# A nanobody against a Strongyloidea nucleolar complex protein 2 homolog

The starting design is a nanobody that sits against a mostly helical face of nucleolar complex protein 2 homolog, from Strongyloidea. The target sequence may represent just one domain. Structures and outcomes alike are computed, not measured, with each swap's effect inferred from how a model rates the interface.

Target: MTQLVKSHPEHFVSLYKSCYLGFVSNSREVTSETWPILHFMHKTFAELTVLHPNLAYPYAFVYIRQIAIHLRNAIISKKRKDMVRTIYNWQMMQCLYLWARVISKAHAVHDCEAICELTYPLTQLLHGVLK

Starting design: QVQLVESGGGLVQAGGSLRLSCAASGITSSFLNMAWYRQDPGKQRALVARIDIFNFPDYDDSVKGRFTISRDNAKNTVHLQMNSLKPEDTAVYYCNARDPPDRTNYWGQGTQVTVSS

Predicted starting complex, target first:
Amino acid sequence: MTQLVKSHPEHFVSLYKSCYLGFVSNSREVTSETWPILHFMHKTFAELTVLHPNLAYPYAFVYIRQIAIHLRNAIISKKRKDMVRTIYNWQMMQCLYLWARVISKAHAVHDCEAICELTYPLTQLLHGVLK
Amino acid sequence: QVQLVESGGGLVQAGGSLRLSCAASGITSSFLNMAWYRQDPGKQRALVARIDIFNFPDYDDSVKGRFTISRDNAKNTVHLQMNSLKPEDTAVYYCNARDPPDRTNYWGQGTQVTVSS
């Protein structure tokens, strides 16, 4: 699979999106049943990102920006502070952790400069969340 | 081939309820920002409700408390439960799917909702 995706960039983008969006879908609940899936997805997604960092970058940028928009909207909306805010906090922490793992791996690998450029936006997001 | 097919429209008396469904094929709807829009004759389509990939719903003020958007991932469908319908809710309702990274935007053909006095 990895070798085939490496030589066929059109298939990479489809797989990359499906992996992230599958992670988002599975991260709504963190249970003993979902945790092994989430752990596998963290590893797999980080590996995919550094496989084709220039193809991944536009998607990574938009997905991180979407997290930022949602966290800001959740803070502003009065209807969202009770139940929805609790769900978004856990899911958003899992997504932020995923991207932190991805960017950390990119710093350890050659030719991942595009992904490393996302360090500052992610750091700003993490700073905003921890306040 | 990507298709969005709306159903569940029709004629209903004021105060009644309808449930709209949007069946997606050729795409996985849980991977997309999904929305319902409505359009009066001669006007632009207006957002009614949306649900993003994090399952966070958002509503136009005119329908808050009356309409509920939801997903059924097993059936690859998105629903709009419309309660306490008013004559001003009369419109063609469209299902919309957006994939922001690819800048793609898919529309259904629409379903008519008519609310009589």
């Amino acid at each position: 699979m990895t070798q085939l995706v490496k030589s066929h960039p059109e298939h990479f983008v489809s797989l990359y999106k499906s992996c992230y969006l599958g992670f988002v879908s599975n991260s709504r609940e963190v249970t003993s049943e979902t945790w092994p899936i989430l752990h596998f997805m963290h590893k797999t997604f980080a590996e995919l990102t550094v496989l084709h960092p220039n193809l991944a970058y536009p998607y990574a940028f938009v997905y991180i920006r979407q997290i930022a928009i949602h966290l800001r909207n959740a803070i502003i909306s009065k209807k969202r502070k009770d139940m929805v805010r609790t769900i978004y906090n856990w899911q958003m922490m899992q997504c932020l952790y995923l991207w932190a793992r991805v960017i950390s791996k990119a710093h350890a690998v050659h030719d991942c400069e595009a992904i490393c450029e996302l360090t500052y936006p992610l750091t700003q997001l993490l700073h905003g969340v921890l306040k | 081939q990507v298709q969005l097919v709306e159903s569940g429209g029709g004629l209903v008396q004021a105060g009644g309820s309808l449930r709209l469904s949007c069946a997606a094929s050729g795409i996985t709807s849980s991977f997309l920002n999904m929305a319902w829009y409505r359009q009066d004759p001669g006007k632009q389509r207006a957002l009614v409700a949306r649900i993003d990939i994090f399952n966070f719903p958002d509503y136009d003020d005119s329908v808050k408390g009356r309409f509920t958007i939801s997903r059924d991932n097993a059936k690859n469908t998105v629903h709009l439960q419309m309660n306490s319908l008013k004559p001003e809710d009369t419109a063609v309702y469209y299902c919309n799917a957006r994939d922001p990274p690819d800048r793609t935007n898919y529309w259904g053909q629409g379903t008519q909702v008519t609310v009589s006095s």

Numbering is sequential along each chain, without an antibody scheme. In CDR1, Phe31 rests against target Ser18 and Leu21. In CDR2, Asp52 hydrogen-bonds to target His70, Ile53 meets Leu21, and Phe54 lies among Val24, His70, Gln91, Met92 and Cys95. Binder Asn55 touches target Arg28, while Phe56 leans on His70 and Tyr88. In CDR3, Asp99 forms a salt bridge with target Lys17, both Pro100 and Pro101 touch Val62, and Pro101 also meets Tyr59.

Each design is made from and compared with the template, meaning the best design so far.

## Design 1: N55Q and F56L

Together, the CDR2 swaps N55Q and F56L are predicted to boost binding. Gln55 only grazes target Arg28, and Leu56 keeps His70 but loses Tyr88. Elsewhere, binder Leu32 gains target Tyr63 and Gln66, and Asp52 adds a hydrogen bond to Gln66, although Phe31 leaves Leu21. The benefit may come from this resettling, and neither swap can be credited alone. This becomes the template.

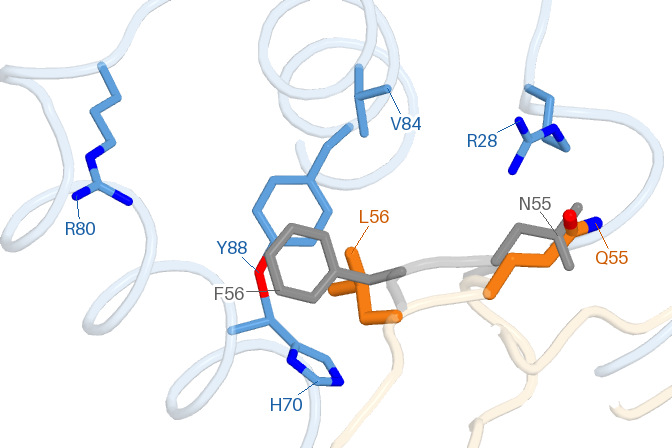
N55Q and F56L near target Arg28, His70 and Tyr88, with old side chains in gray, new ones in orange and target residues in blue. Only one of the repeated predictions is pictured each time, with dashes for its possible hydrogen bonds; the description keeps to bonds found in a majority of the models.

## Design 2: T28Q

With T28Q in CDR1, predicted affinity falls. Neither threonine nor glutamine makes steady contact with the target here, so the contacts leave the loss unexplained. The template stays.

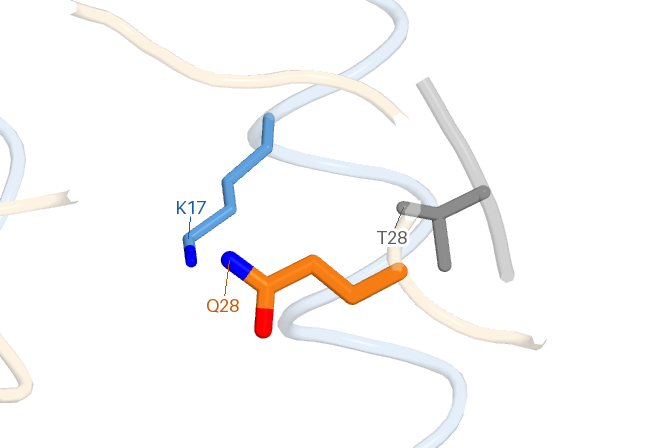
T28Q near target Lys17, with the old binder laid onto the new pose.

## Design 3: S29Q and N33T

The CDR1 pair S29Q and N33T underperforms in silico. Gln29 turns serine's simple contact with target Ser18 into a hydrogen bond, while Thr33 loses asparagine's faint touch on Gln66. Three other binder contacts disappear: Ser30 with target Leu21, Leu32 with Gln66, and Asn73's hydrogen bond to Ser25. The new bond apparently cannot make up for a looser fit, and both swaps are dropped.

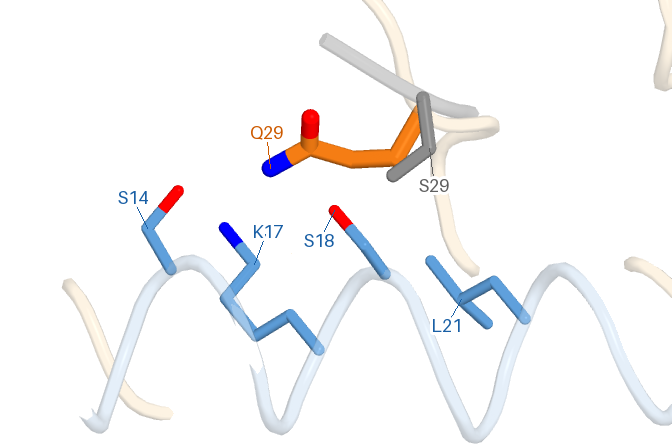
S29Q beside target Ser14, Lys17, Ser18 and Leu21.

## Design 4: S29K and D102N

Combining S29K in CDR1 with D102N in CDR3 scores far below the template, and the model finds no reliable placement for the nanobody. In the template, Ser29 touches target Ser18, while Asp102 forms a salt bridge with Lys17 and both rests against and hydrogen-bonds to Tyr59. The swaps remove a negative charge and add a positive one near that target lysine. Either could be responsible, and neither is kept.

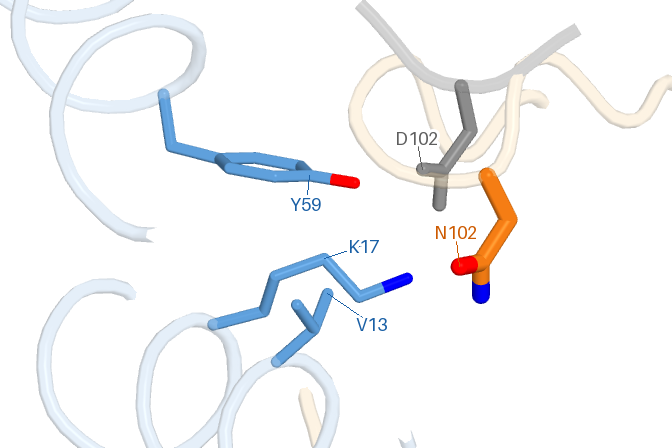
D102N near target Val13, Lys17 and Tyr59, with the variant laid onto the earlier design's pose.

## Design 5: D99W

D99W in CDR3 is predicted to diminish binding sharply, leaving the complex without a dependable pose. Tryptophan cannot replace aspartate's salt bridge to target Lys17, and its large ring may also be hard to accommodate. Asp99 stays.

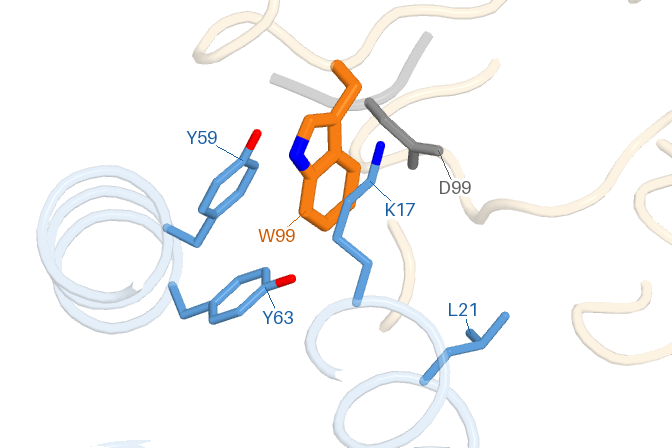
D99W among target Lys17, Leu21, Tyr59 and Tyr63.

## Design 6: P100M

The CDR3 swap P100M scores below the template. Methionine presses against target Tyr59, Val62 and Tyr63, which proline only brushes. CDR1 also gains contacts, including a backbone hydrogen bond from Ile27 to target Ser14. However, binder Leu32 loses target Tyr63, Ile53 loses Val24, and Asp52 loses its bond to Gln66. The longer side chain may disturb the seating, or proline's rigidity may help shape the loop. Pro100 is retained.

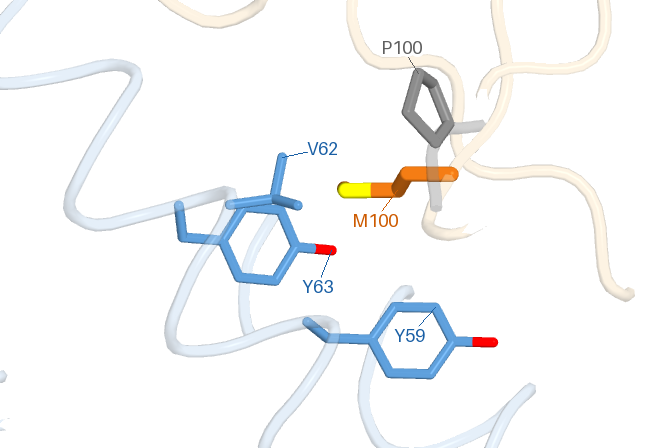
P100M against target Tyr59, Val62 and Tyr63.

## Design 7: P101L and D102G

When P101L and D102G are made in CDR3, predicted affinity falls steeply and the docking becomes uncertain. The template's Pro101 fits against target Pro58, Tyr59 and Val62, while Asp102 engages Lys17 and Tyr59. Losing both a rigid ring and a charge plausibly frees the loop and weakens its anchorage, though the effects cannot be separated. The template is unchanged.

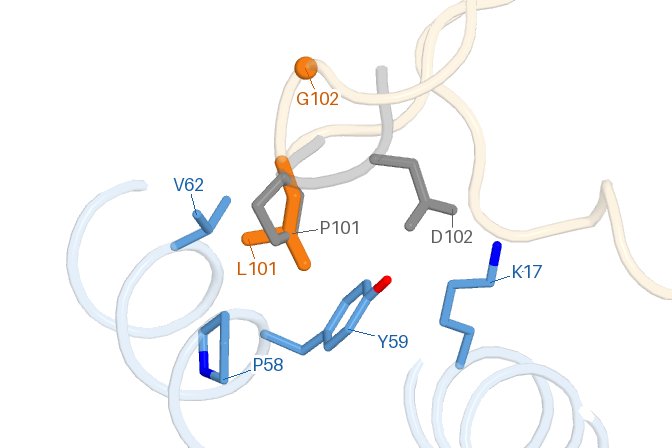
P101L and D102G near target Lys17, Pro58, Tyr59 and Val62, with the variant laid onto the earlier design's pose.

## Design 8: F54Y

F54Y in CDR2 outperforms the template in silico. The ring keeps target Val24, Gln66, Ile67 and Cys95, giving up His70, Gln91 and Met92 in this model. Tyrosine now touches Tyr20 and hydrogen-bonds both to it and to the backbone of Tyr63. This largely nonpolar pocket seems to hold polar partners that the added hydroxyl can reach. Nearby contacts adjust, with binder Ile53 trading target Val24 for Tyr63. Tyr54 joins the template.

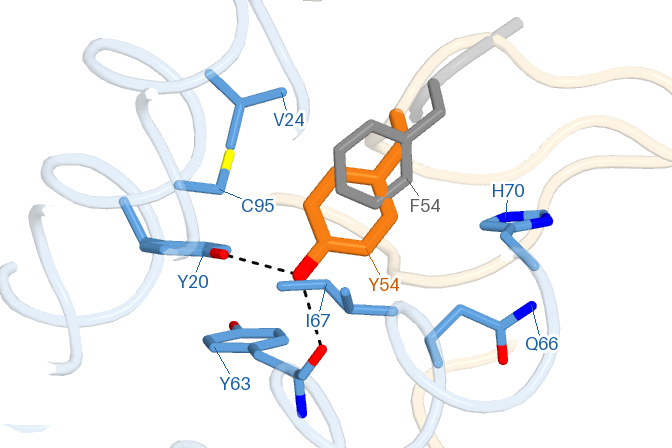
F54Y among target Tyr20, Val24, Tyr63, Gln66, Ile67, His70 and Cys95.

## Design 9: Y54V

Predicted affinity drops heavily with Y54V, and no trustworthy binding arrangement emerges. Valine is hydrophobic, but it is probably too short to fill the pocket and has no hydroxyl for target Tyr20 or the Tyr63 backbone. The template keeps its tyrosine.

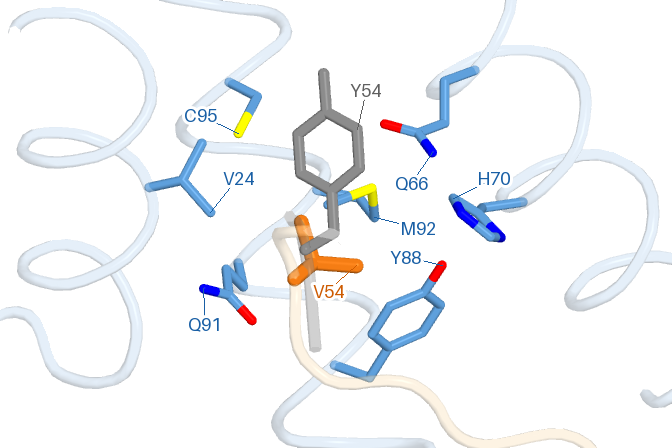
Y54V near target Val24, Gln66, His70, Gln91, Met92 and Cys95.

## Design 10: Q55R, L56F, T104E and N105Q

The design with Q55R and L56F in CDR2, plus T104E and N105Q in CDR3, scores above the template. The restored Phe56 keeps leucine's contacts with target His70 and Thr86 and adds Met92, as suits a broader side chain. Arg55, like glutamine, lies against target Arg28, despite their shared positive charge. Positions 104 and 105 make no steady target contact before or after.

In CDR1, Ser29 gains target Ser18, Leu32 trades Val62 for Gln66, and Asn33 hydrogen-bonds to Gln66. Binder Ser30 loses a backbone bond to target Lys17, and Ile53 leaves Tyr20. No swap's contribution is isolated, and all four enter the template.

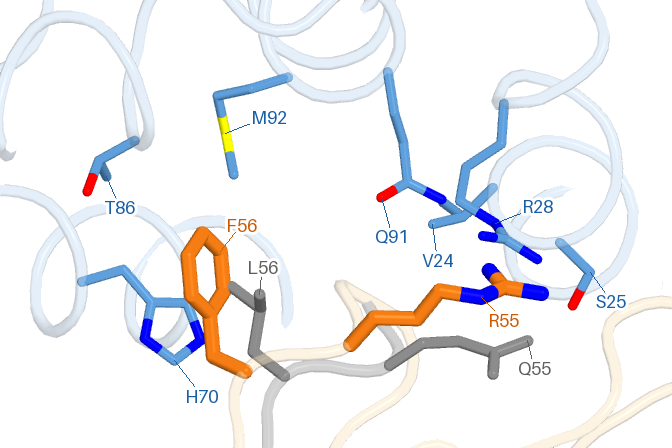
L56F and Q55R near target Arg28, His70, Thr86 and Met92.

## Design 11: I53L and Y54I

Pairing I53L with Y54I in CDR2 is predicted to diminish binding greatly. Leu53 preserves the contacts with target Leu21 and Val24. Ile54, however, touches only Gln91 and Met92, losing both of tyrosine's hydrogen bonds and most of the pocket. Binder Asp52 still touches target Gln66 but no longer bonds to it. Position 54 is the likelier cause, given the valine result, and both swaps are set aside.

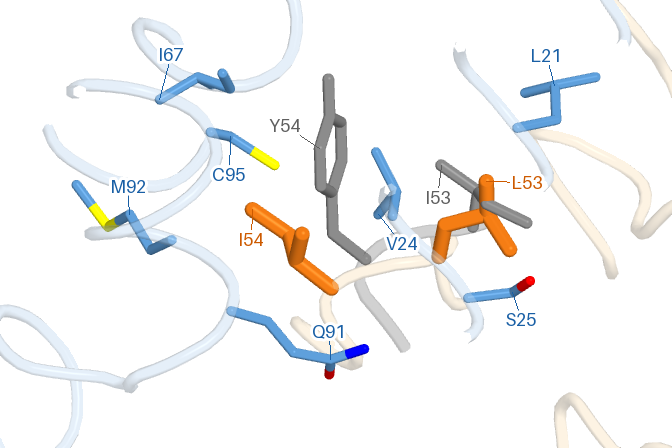
Y54I and I53L near target Leu21, Val24, Ile67, Gln91 and Met92.

## Design 12: N33D and Y54F

N33D in CDR1 with Y54F in CDR2 underperforms in silico. Asp33 makes only glancing contact with target Gln66, where asparagine formed a hydrogen bond. Phe54 still occupies the pocket but loses the bonds to Tyr20 and the Tyr63 backbone. This agrees with the hydroxyl's benefit in design 8, although N33D may share the cost. The template stands.

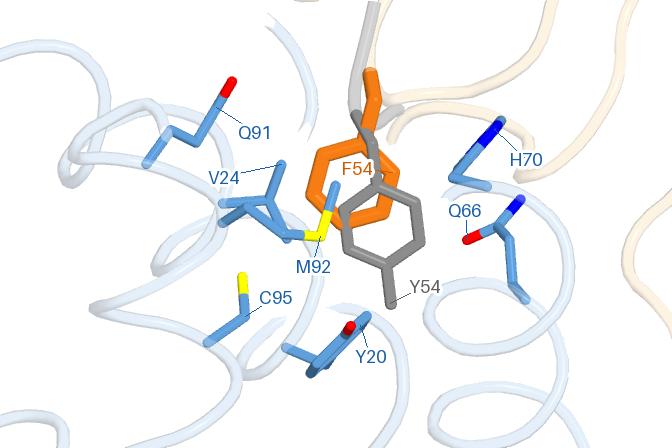
Y54F among target Tyr20, Val24, Gln66, His70, Met92 and Cys95.

## Design 13: S29V

The single CDR1 swap S29V scores far below the template. Valine loses serine's contact with target Ser18, and the pose shifts. Binder Phe31 moves onto target Ser18 and Leu21, and Ile53 gains Tyr63, but Leu32 loses Tyr63 and Gln66, and Asn33 loses its bond to Gln66. A branched, nonpolar side chain may change how this loop sits. Ser29 remains.

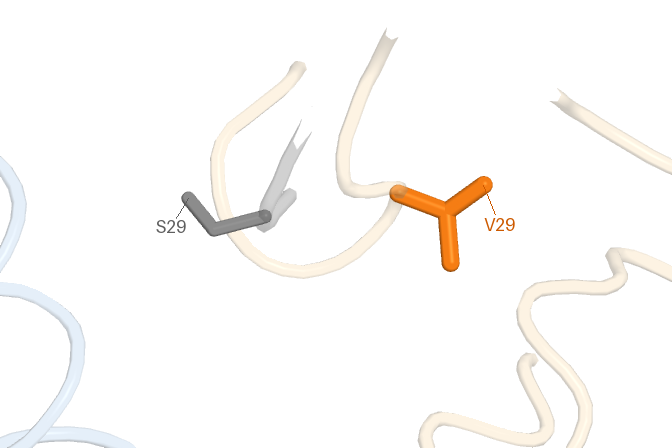
S29V with the old binder laid onto the new pose and no target residue close enough to be drawn.

## Design 14: I53V and D99G

With I53V in CDR2 and D99G in CDR3, predicted affinity falls a long way. The shorter Val53 keeps target Leu21 but loses Val24, and Gly99 gives up the Lys17 salt bridge. The pose shifts, taking binder Ser29 off target Ser18 and Pro101 off Pro58 and Tyr59. The missing charge fits the D99W result, but valine may contribute too. Neither swap carries forward.

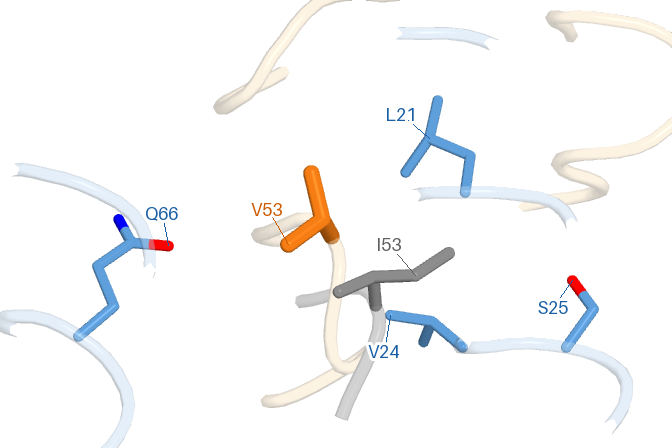
I53V near target Leu21, Val24, Ser25 and Gln66.

## Design 15: Y54H and P101T

Y54H in CDR2 and P101T in CDR3 together underperform by a wide margin in silico. His54 retains the hydrogen bond to target Tyr20 and gains a backbone bond with Gln91. Yet it loses the Tyr63 backbone bond and touches less of the pocket, while Thr101 keeps Tyr59 and Val62 but loses Pro58. The pose shifts, and binder Ser29 and Leu32 lose contacts. A smaller ring, a looser CDR3 or both may be responsible, and the template is retained.

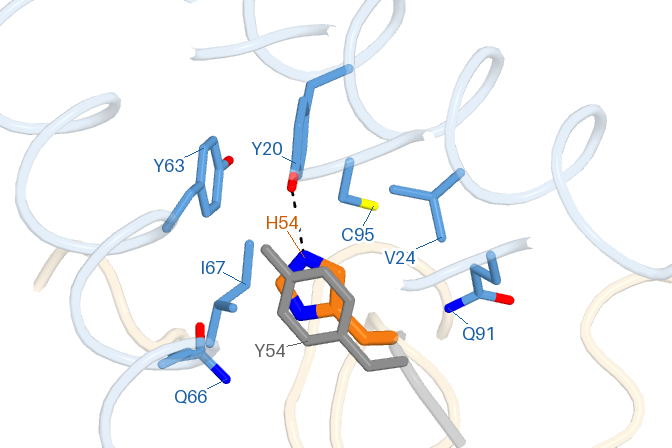
Y54H among target Tyr20, Val24, Tyr63, Ile67 and Gln91.

## Design 16: Y54E and D99Y

Y54E in CDR2 combined with D99Y in CDR3 is predicted to diminish binding severely. The nanobody adopts a different pose, in which Glu54 leaves the pocket for a salt bridge with target Arg65. Tyr99 has no steady contact to replace aspartate's bridge to Lys17. A charged group probably suits the nonpolar pocket poorly, and two apparent anchors are lost at once. Both swaps are discarded.

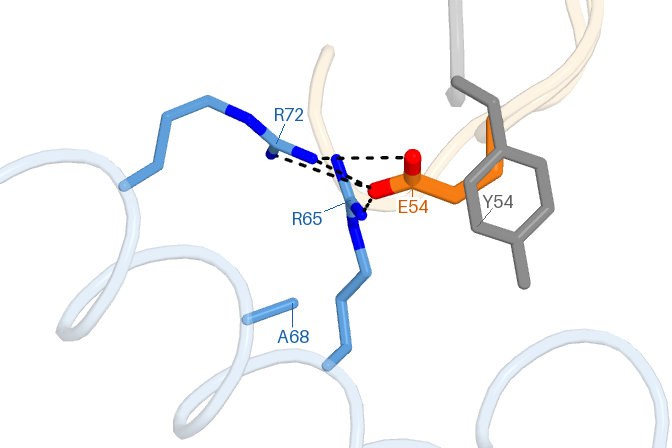
Y54E near target Arg65, Ala68 and Arg72, with the old binder laid onto the new pose.

## The final design

Design 10 is the best overall, scoring far above the start with a confidently predicted interface. It differs from the start by F54Y, N55R, T104E and N105Q, with position 56 back at phenylalanine.

Final design: QVQLVESGGGLVQAGGSLRLSCAASGITSSFLNMAWYRQDPGKQRALVARIDIYRFPDYDDSVKGRFTISRDNAKNTVHLQMNSLKPEDTAVYYCNARDPPDREQYWGQGTQVTVSS

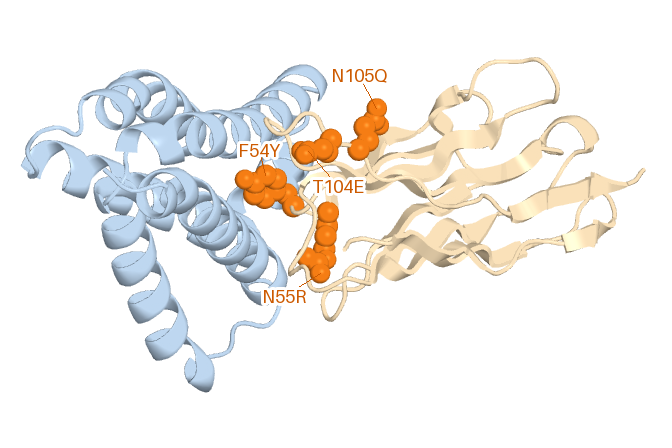
The whole final complex, with the target in pale blue, the binder in pale orange and side chains that differ from the start as orange spheres.

## What this target wants

The predictions favor tyrosine at binder position 54, with its ring against target Val24, Ile67, Met92 and Cys95 and hydrogen bonds to Tyr20 and the Tyr63 backbone. Phenylalanine ranks second, and every design with a smaller or charged residue here scores far lower. Around it, the best model has Ile53 on target Leu21 and Val24, Phe56 on His70, Thr86 and Met92, and Asp52 bonded to Gln66 and His70. Arginine is tolerated at 55, without evidence that it helps by itself.

In CDR3, they favor aspartates at 99 and 102 facing target Lys17, with prolines between them against Pro58, Tyr59 and Val62. The case is firmer for Asp99 and Pro100, since 101 and 102 are only changed alongside other positions. In CDR1, they favor Thr28 and a small, polar Ser29, with Leu32 and Asn33 in place against target Gln66.

The changes to avoid, on these predictions, are shrinking or charging residue 54, removing the acids near target Lys17, and enlarging residue 29 or 100 for a local contact at the expense of the surrounding fit.